How can a small protein grip a helical surface where oily side chains lie among charged and polar ones? It has to cover the nonpolar patches without crowding them, and without stranding charges away from water. That is the problem posed by the mediator of RNA polymerase II transcription subunit 11-like protein from Comatulida.

Target sequence: MDDSYERLQKLVSIEKDIAGIVHHAGQAVLELSKDKPIATNAENESKHFLKMLKDVENKLTEQIAYLGQVASGQPHEGSSYLLQKDALMAHHRLRYTTTKLNELQKTCAS

Starting binder, a 68-residue minibinder with three helices at the interface: MKEMIRALRKYFKKKPNVPPEVVILVALAAFGEDEEKGEKFTEKAIEIIRKKGKISKEDLEELLKILE

Co-folded model of the target and the binder:
Amino acid sequence: MDDSYERLQKLVSIEKDIAGIVHHAGQAVLELSKDKPIATNAENESKHFLKMLKDVENKLTEQIAYLGQVASGQPHEGSSYLLQKDALMAHHRLRYTTTKLNELQKTCAS
Amino acid sequence: MKEMIRALRKYFKKKPNVPPEVVILVALAAFGEDEEKGEKFTEKAIEIIRKKGKISKEDLEELLKILE
Repeated sequence: MDDSYERLQKLVSIEKDIAGIVHHAGQAVLELSKDKPIATNAENESKHFLKMLKDVENKLTEQIAYLGQVASGQPHEGSSYLLQKDALMAHHRLRYTTTKLNELQKTCAS
Repeated sequence: MKEMIRALRKYFKKKPNVPPEVVILVALAAFGEDEEKGEKFTEKAIEIIRKKGKISKEDLEELLKILE
């Protein structure tokens, strides 16, 4: 089976997970602003979404590690290079996002 | 985003402080829509909390302007 196709499917699934998480967070804020006790619900929701983002980052890290192993064994494949580049760019953005949000959460907890 | 900003301004109009967990959720939503705005929002929020230990409603307004 084509390894590049399987990688692409996994990367697409990861991107969809990220998009869903951030969309749901925006909807959660709208729900919380409806005159209910916002502080308690916001704490639960923020912890939930940050955990979901960490889980997705872990999935992406696994794909990048795999792509690193495949690149070492198959240096001649151009389409594999494009998948590696796309995965690394997505990981950089996600890691940056999760790092900043975790920093914010840590700052809030102090 | 615009609906979220409007709702937050309305909800916190009479409240002196903003729960920091609300700020986390807004930062997450901001990153999803525009990574640059999410970054600027989050860095400013961290700065405010490190200086003051809290987010006032005036601080929230400053943060929301980053997203507009």

Every structure and change in binding here is computed, and none is measured. Each mutant changes one binder residue in the best design so far and is compared with that design.

Predict the direction in which Leu25→Ile, in helix 2, shifts affinity for the target.

Prediction: Upward; affinity likely rises. Leucine lies against the target's Ala42, Glu45, Ser46 and Phe49. Isoleucine keeps these neighbours and adds the target's Ala25 and Val29. The two side chains are isomers, so the gain probably comes from shape, with branching nearer the backbone suiting this hollow. The mutation is carried forward.

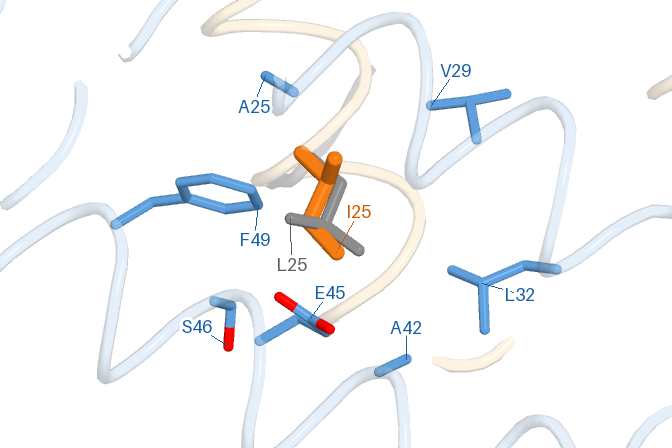
Leu25→Ile beside the target's Ala25, Val29 and Phe49, with the old side chain gray, the new one orange and target residues blue. Dashes in these pictures mark polar contacts in a single prediction; the text goes by what most predictions agree on, which may be fewer bonds.

Does Ile49→Leu, in helix 3, improve binding to the target?

Prediction: No, it makes binding worse. Isoleucine touches the target's Thr107 and Cys108, whereas leucine reaches only Thr107. Farther away, the binder's Glu35 loses its salt bridge to the target's Arg93. Moving the branch outward seems to spoil the local fit, and Ile49 stays.

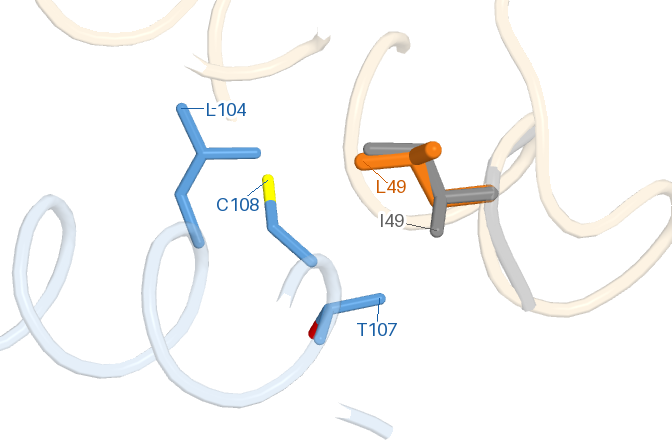
Ile49→Leu with the target's Leu104, Thr107 and Cys108.

Is the Glu21→Lys mutant, altered in helix 2, going to bind the target worse?

Prediction: Yes, far worse. The binder's glutamate rests against the target's Ala42 and Glu43, so a positive charge might look attractive. Yet the lysine mutant yields no reliable model of the complex. The contacts do not explain why, and Glu21 is retained.

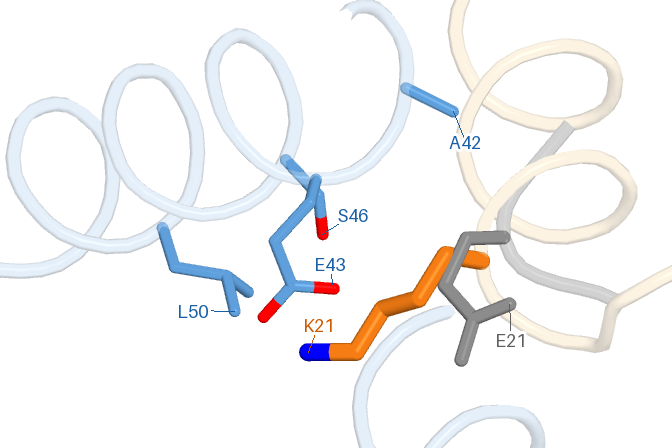
Glu21→Lys near the target's Ala42, Glu43 and Ser46.

Which way does Ala45→Met, in helix 3, shift affinity?

Prediction: Downward; affinity likely drops sharply. Alanine only grazes the target's Leu104, and with methionine the binder cannot be placed with confidence. There may be too little room for a long side chain, even a nonpolar one. Ala45 stays.

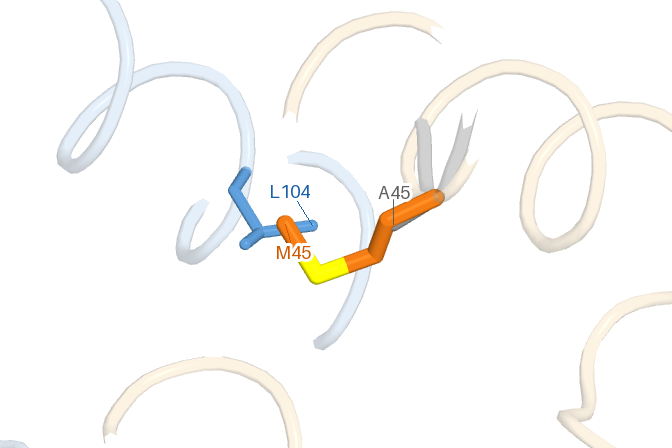
Ala45→Met, laid onto the earlier design's pose, beside the target's Leu104.

Does Leu28→Phe, in helix 2, improve binding?

Prediction: No, it makes binding much worse. Leucine sits among the target's Ala25, Phe49, Leu53 and Leu101, a thoroughly hydrophobic pocket. Phenylalanine matches that chemistry but gives no dependable bound structure, perhaps because its rigid ring cannot fit the space. Leu28 is kept.

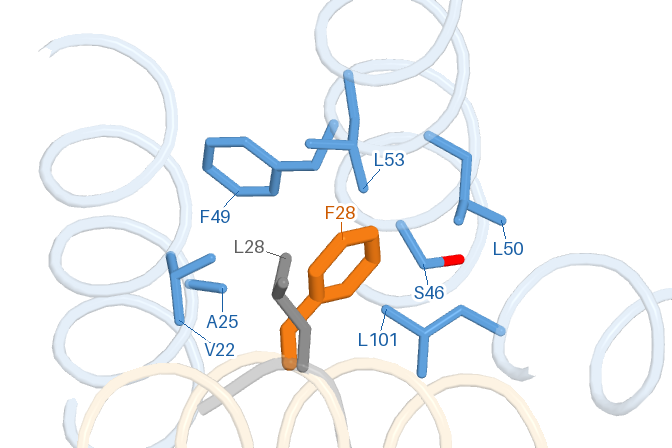
Leu28→Phe among the target's Ala25, Phe49, Leu53 and Leu101.

Will the Glu39→Lys mutant, altered in helix 3, bind the target worse?

Prediction: Yes, worse. Glutamate both leans on the target's Tyr96 and hydrogen-bonds to it. Lysine keeps the contact but loses the bond. Although the binder's Glu43 picks up a hydrogen bond to that tyrosine, its Phe31 loses the target's Lys100 and Leu101, and its Ile24 loses Cys108. An acceptor at position 39 may help seat the surrounding interface, so Glu39 remains.

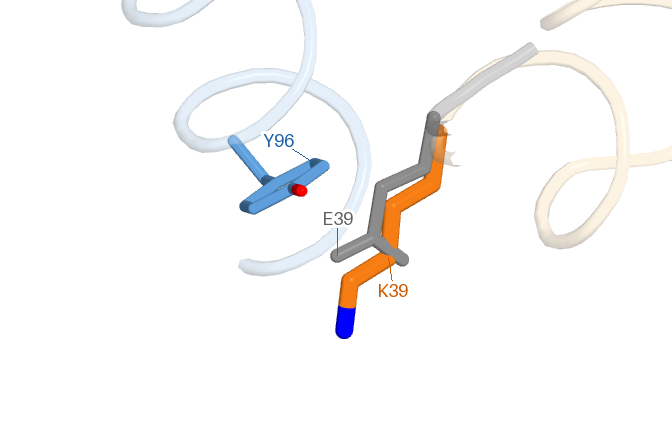
Glu39→Lys next to the target's Tyr96.

Predict how Pro19→Phe, in the loop before helix 2, shifts affinity.

Prediction: Downward; affinity likely drops. Both residues touch the target's Ala39, and the larger ring finds no new partner. The contacts do not account for the loss, though proline's restricted backbone may help shape the loop. Pro19 stays.

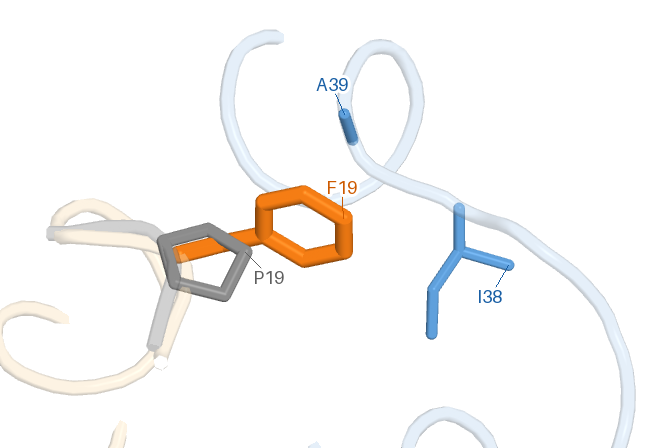
Pro19→Phe beside the target's Ile38 and Ala39.

Does Glu43→Trp, in helix 3, improve binding to the target?

Prediction: No, it makes binding far worse. The binder's glutamate lies along the target's Lys100 and forms a salt bridge with it. With tryptophan, no trustworthy binding arrangement emerges. Losing the charge pair, adding a bulky ring, or both could be responsible. The glutamate is retained.

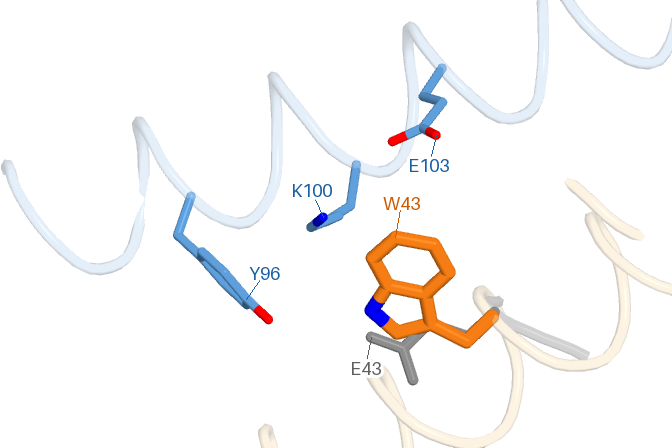
Glu43→Trp with the target's Tyr96, Lys100 and Glu103.

Is the Ala29→Val mutant, altered in helix 2, going to bind worse?

Prediction: No, better. Valine touches the target's Ala25, just as alanine does, while the binder's neighbouring Leu28 trades that same Ala25 for the target's Val22. A little extra nonpolar bulk may fill space over the small alanine and settle Leu28 differently in its pocket. This mutant becomes the best design so far.

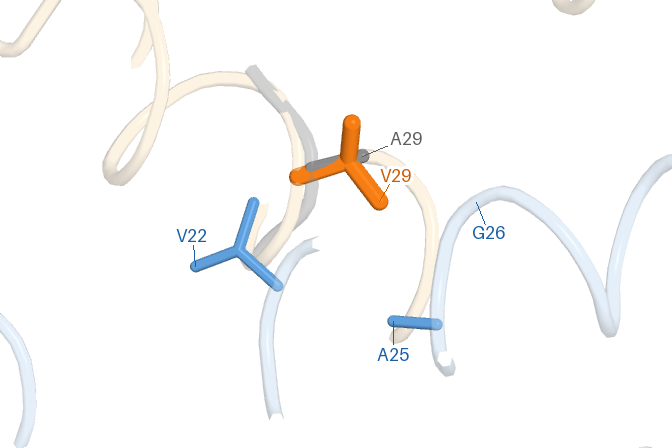
Ala29→Val facing the target's Val22, Ala25 and Gly26.

In which direction does Arg50→Lys, in helix 3, shift affinity?

Prediction: Neither direction; affinity is likely about unchanged. Arginine forms a salt bridge with the target's Glu103, whereas lysine merely brushes the target's Thr107. This particular bridge appears to contribute little, perhaps because water competes for both charges. With no clear gain, Arg50 stays.

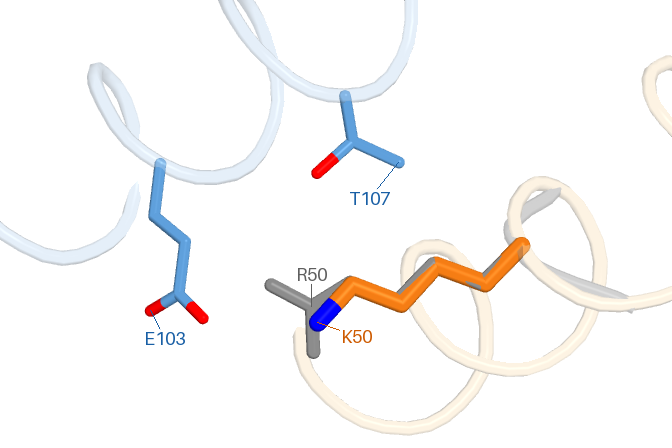
Arg50→Lys near the target's Glu103 and Thr107.

Does Glu21→Met, in helix 2, improve binding?

Prediction: No, it makes binding much worse. Methionine offers an uncharged chain where glutamate meets the target's Ala42 and Glu43, but like lysine it leaves the complex without a convincing model. Glutamate may have a role that its contacts do not reveal, possibly stabilizing the start of its own helix. It is kept.

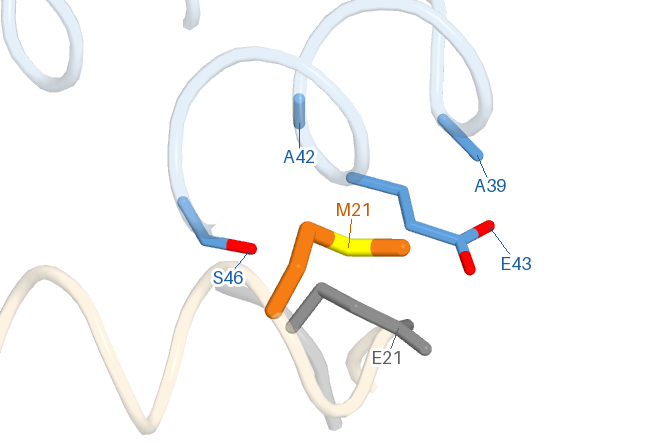
Glu21→Met with the target's Ala39, Ala42, Glu43 and Ser46.

Is the Leu8→Trp mutant, altered in helix 1, going to bind the target worse?

Prediction: Yes, worse. Leucine touches the target's Val29; tryptophan also reaches Leu32 and Ser33, and the binder's Lys14 gains a salt bridge to the target's Asp35. However, the binder's Tyr11 and Val22 both lose the target's Ile38, and its Pro19 loses Ala39. The ring seems to win its contacts by displacing others. Leu8 remains.

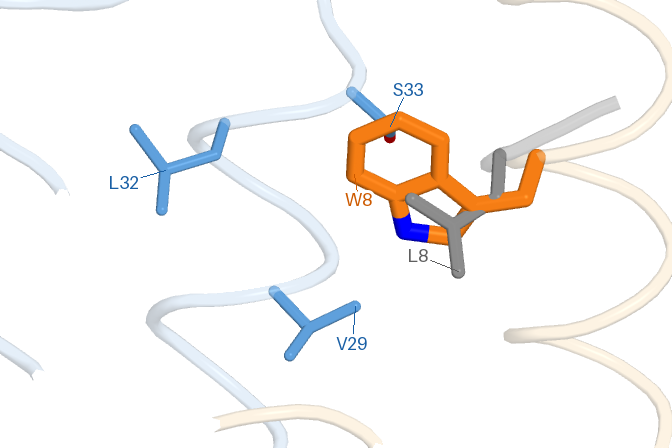
Leu8→Trp against the target's Val29, Leu32 and Ser33.

Predict the direction in which the binder's Glu35→Trp, in helix 3, shifts affinity.

Prediction: Downward; affinity likely drops. Glutamate rests on the target's Arg93. Tryptophan lies against Arg93 and Tyr96 and hydrogen-bonds to the target's Thr97 and the Arg93 backbone. Meanwhile, the binder's Thr42 loses the target's Leu104, and its Ile25 loses Ala42. Those shifts, or the removal of a negative charge beside arginine, may outweigh the new bonds. Glu35 stays.

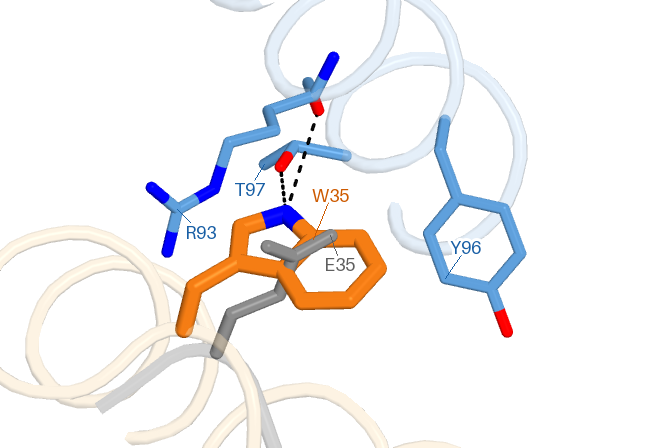
Glu35→Trp with the target's Arg93, Tyr96 and Thr97.

Does Leu28→Trp, in helix 2, improve binding to the target?

Prediction: No, it makes binding far worse. Leucine now nestles among the target's Ile21, Val22, Phe49, Leu53 and Leu101. Tryptophan, like phenylalanine, produces no credible bound structure. Together the two mutants suggest a pocket too tight for aromatic rings, and Leu28 is retained.

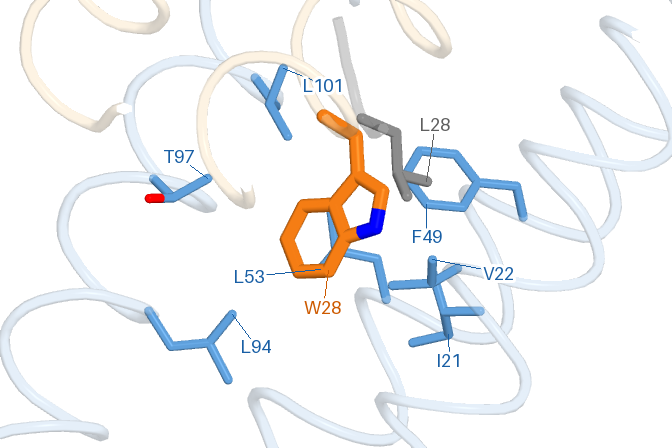
Leu28→Trp among the target's Ile21, Val22, Phe49, Leu53 and Leu101.

Will the Met4→Gln mutant, altered in helix 1, bind the target worse?

Prediction: No, better. Methionine touches only the target's Val29. Glutamine extends this to Gly26 and Leu30 and hydrogen-bonds to the Gly26 backbone, which glycine leaves relatively accessible. The binder's Val26 also meets the target's Val29, and the binder's Val29 meets Gly26, although its Ile25 loses Ala42. A slender chain with a polar tip probably suits this spot. The mutation is carried forward.

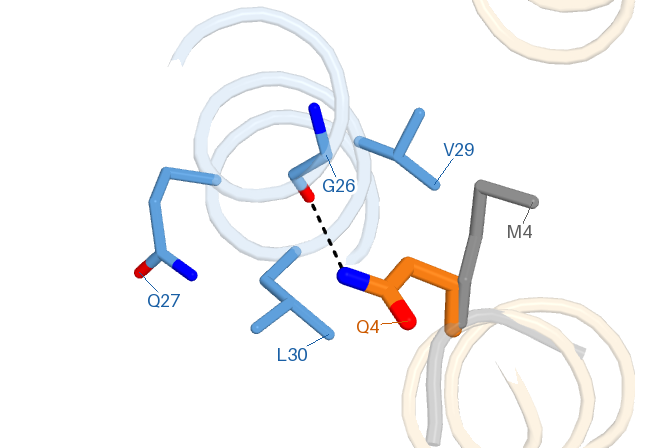
Met4→Gln beside the target's Gly26, Val29 and Leu30.

Which way does Gln4→Tyr, at that same position, shift affinity?

Prediction: Downward; affinity likely drops. Tyrosine still covers the target's Gly26, Val29 and Leu30, but the backbone hydrogen bond disappears. The binder's Ile25 and Val26 lose the target's Val29, and the binder's Val29 loses Gly26. Since methionine also lacks the bond, glutamine's amide is a plausible source of its advantage. Gln4 stays.

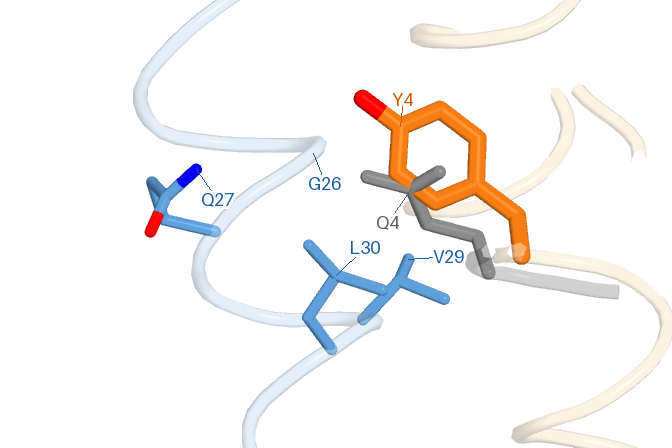
Gln4→Tyr with the target's Gly26, Gln27, Val29 and Leu30.

Does Ala27→Val, in helix 2, improve binding?

Prediction: No, it makes binding much worse. Alanine lightly touches the target's Leu101 and Leu104, and valine presses on both. The binder's Leu28 then exchanges the target's Ile21 and Val22 for Ala25, and its Ile24 loses Cys108. Valine may act as a wedge that shifts helix 2 out of place. Ala27 is kept.

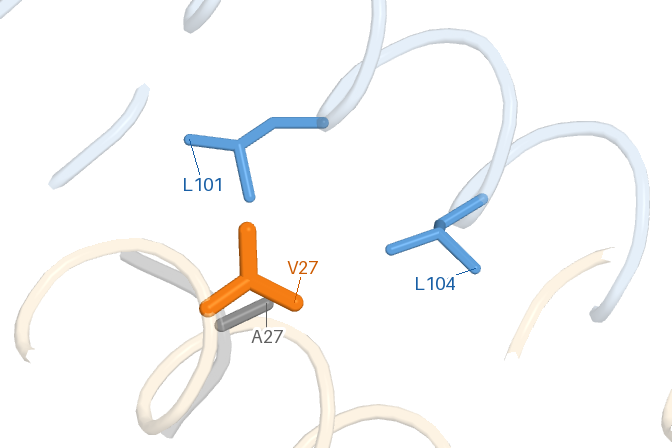
Ala27→Val against the target's Leu101 and Leu104.

Is the Ile25→Ser mutant, altered in helix 2, going to bind the target worse?

Prediction: Yes, worse. Isoleucine fits against the target's Ala25, Val29, Glu45, Ser46 and Phe49, whereas serine makes only glancing contact. The binder's Val29 also loses the target's Gly26, and its Glu21 comes close to the like-charged Glu43 of the target. A small polar group probably leaves this largely nonpolar hollow underfilled. Ile25 remains.

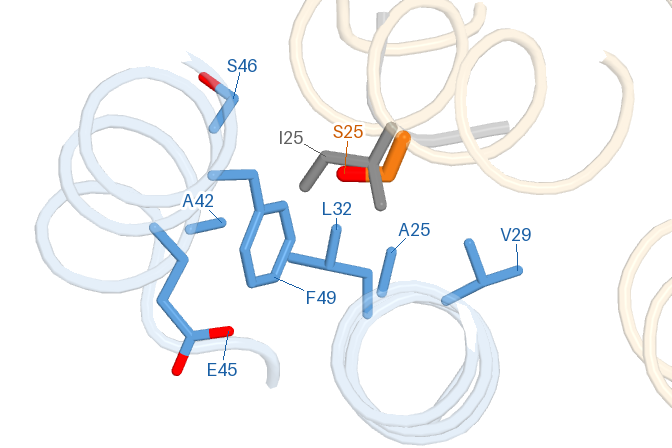
Ile25→Ser near the target's Ala25, Val29, Ser46 and Phe49.

The best design overall combines Met4→Gln, Leu25→Ile and Ala29→Val. It is predicted to bind far better than the starting binder, and its interface is modelled with confidence.

Final sequence: MKEQIRALRKYFKKKPNVPPEVVIIVALVAFGEDEEKGEKFTEKAIEIIRKKGKISKEDLEELLKILE

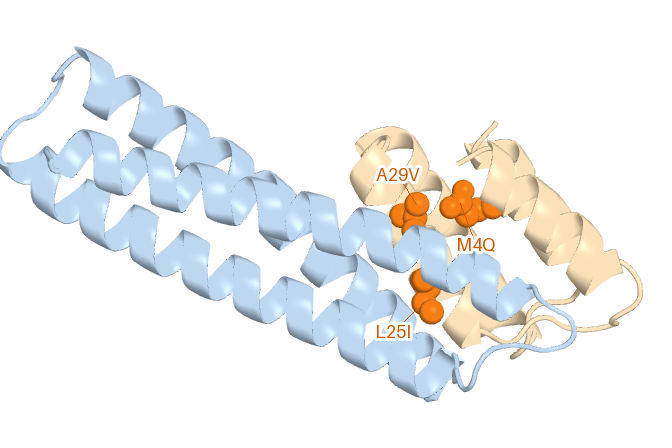
The whole final complex, with the target pale blue, the binder pale orange and the side chains that differ from the start as orange spheres.

What, then, does this target want from a binder? The predictions favor a closely fitted aliphatic core on helix 2: Ile25 against the target's Val29 and Phe49, Leu28 in the pocket around its Leu53 and Leu101, and Val29 over its Ala25 and Gly26. The binder's Ile24 and Phe31 extend the modelled interface, though neither is varied here. Binder positions 27 and 45, facing the target's Leu104, fare better as alanine, and position 49 as isoleucine.

Around that core, the predictions favor well-placed polar groups on the binder: Gln4 bonding to the target's Gly26 backbone, Glu39 to its Tyr96, and Glu43 pairing with its Lys100. They also favor keeping the binder's Pro19, Glu21 and Glu35, while position 50 accepts arginine or lysine. They argue against shrinking Ile25 to serine, reversing the charge at 21 or 39, and introducing aromatic rings at 4, 8, 19, 28, 35 or 43. Extra contacts at one position are no guarantee of better predicted binding, especially when neighbouring residues lose theirs.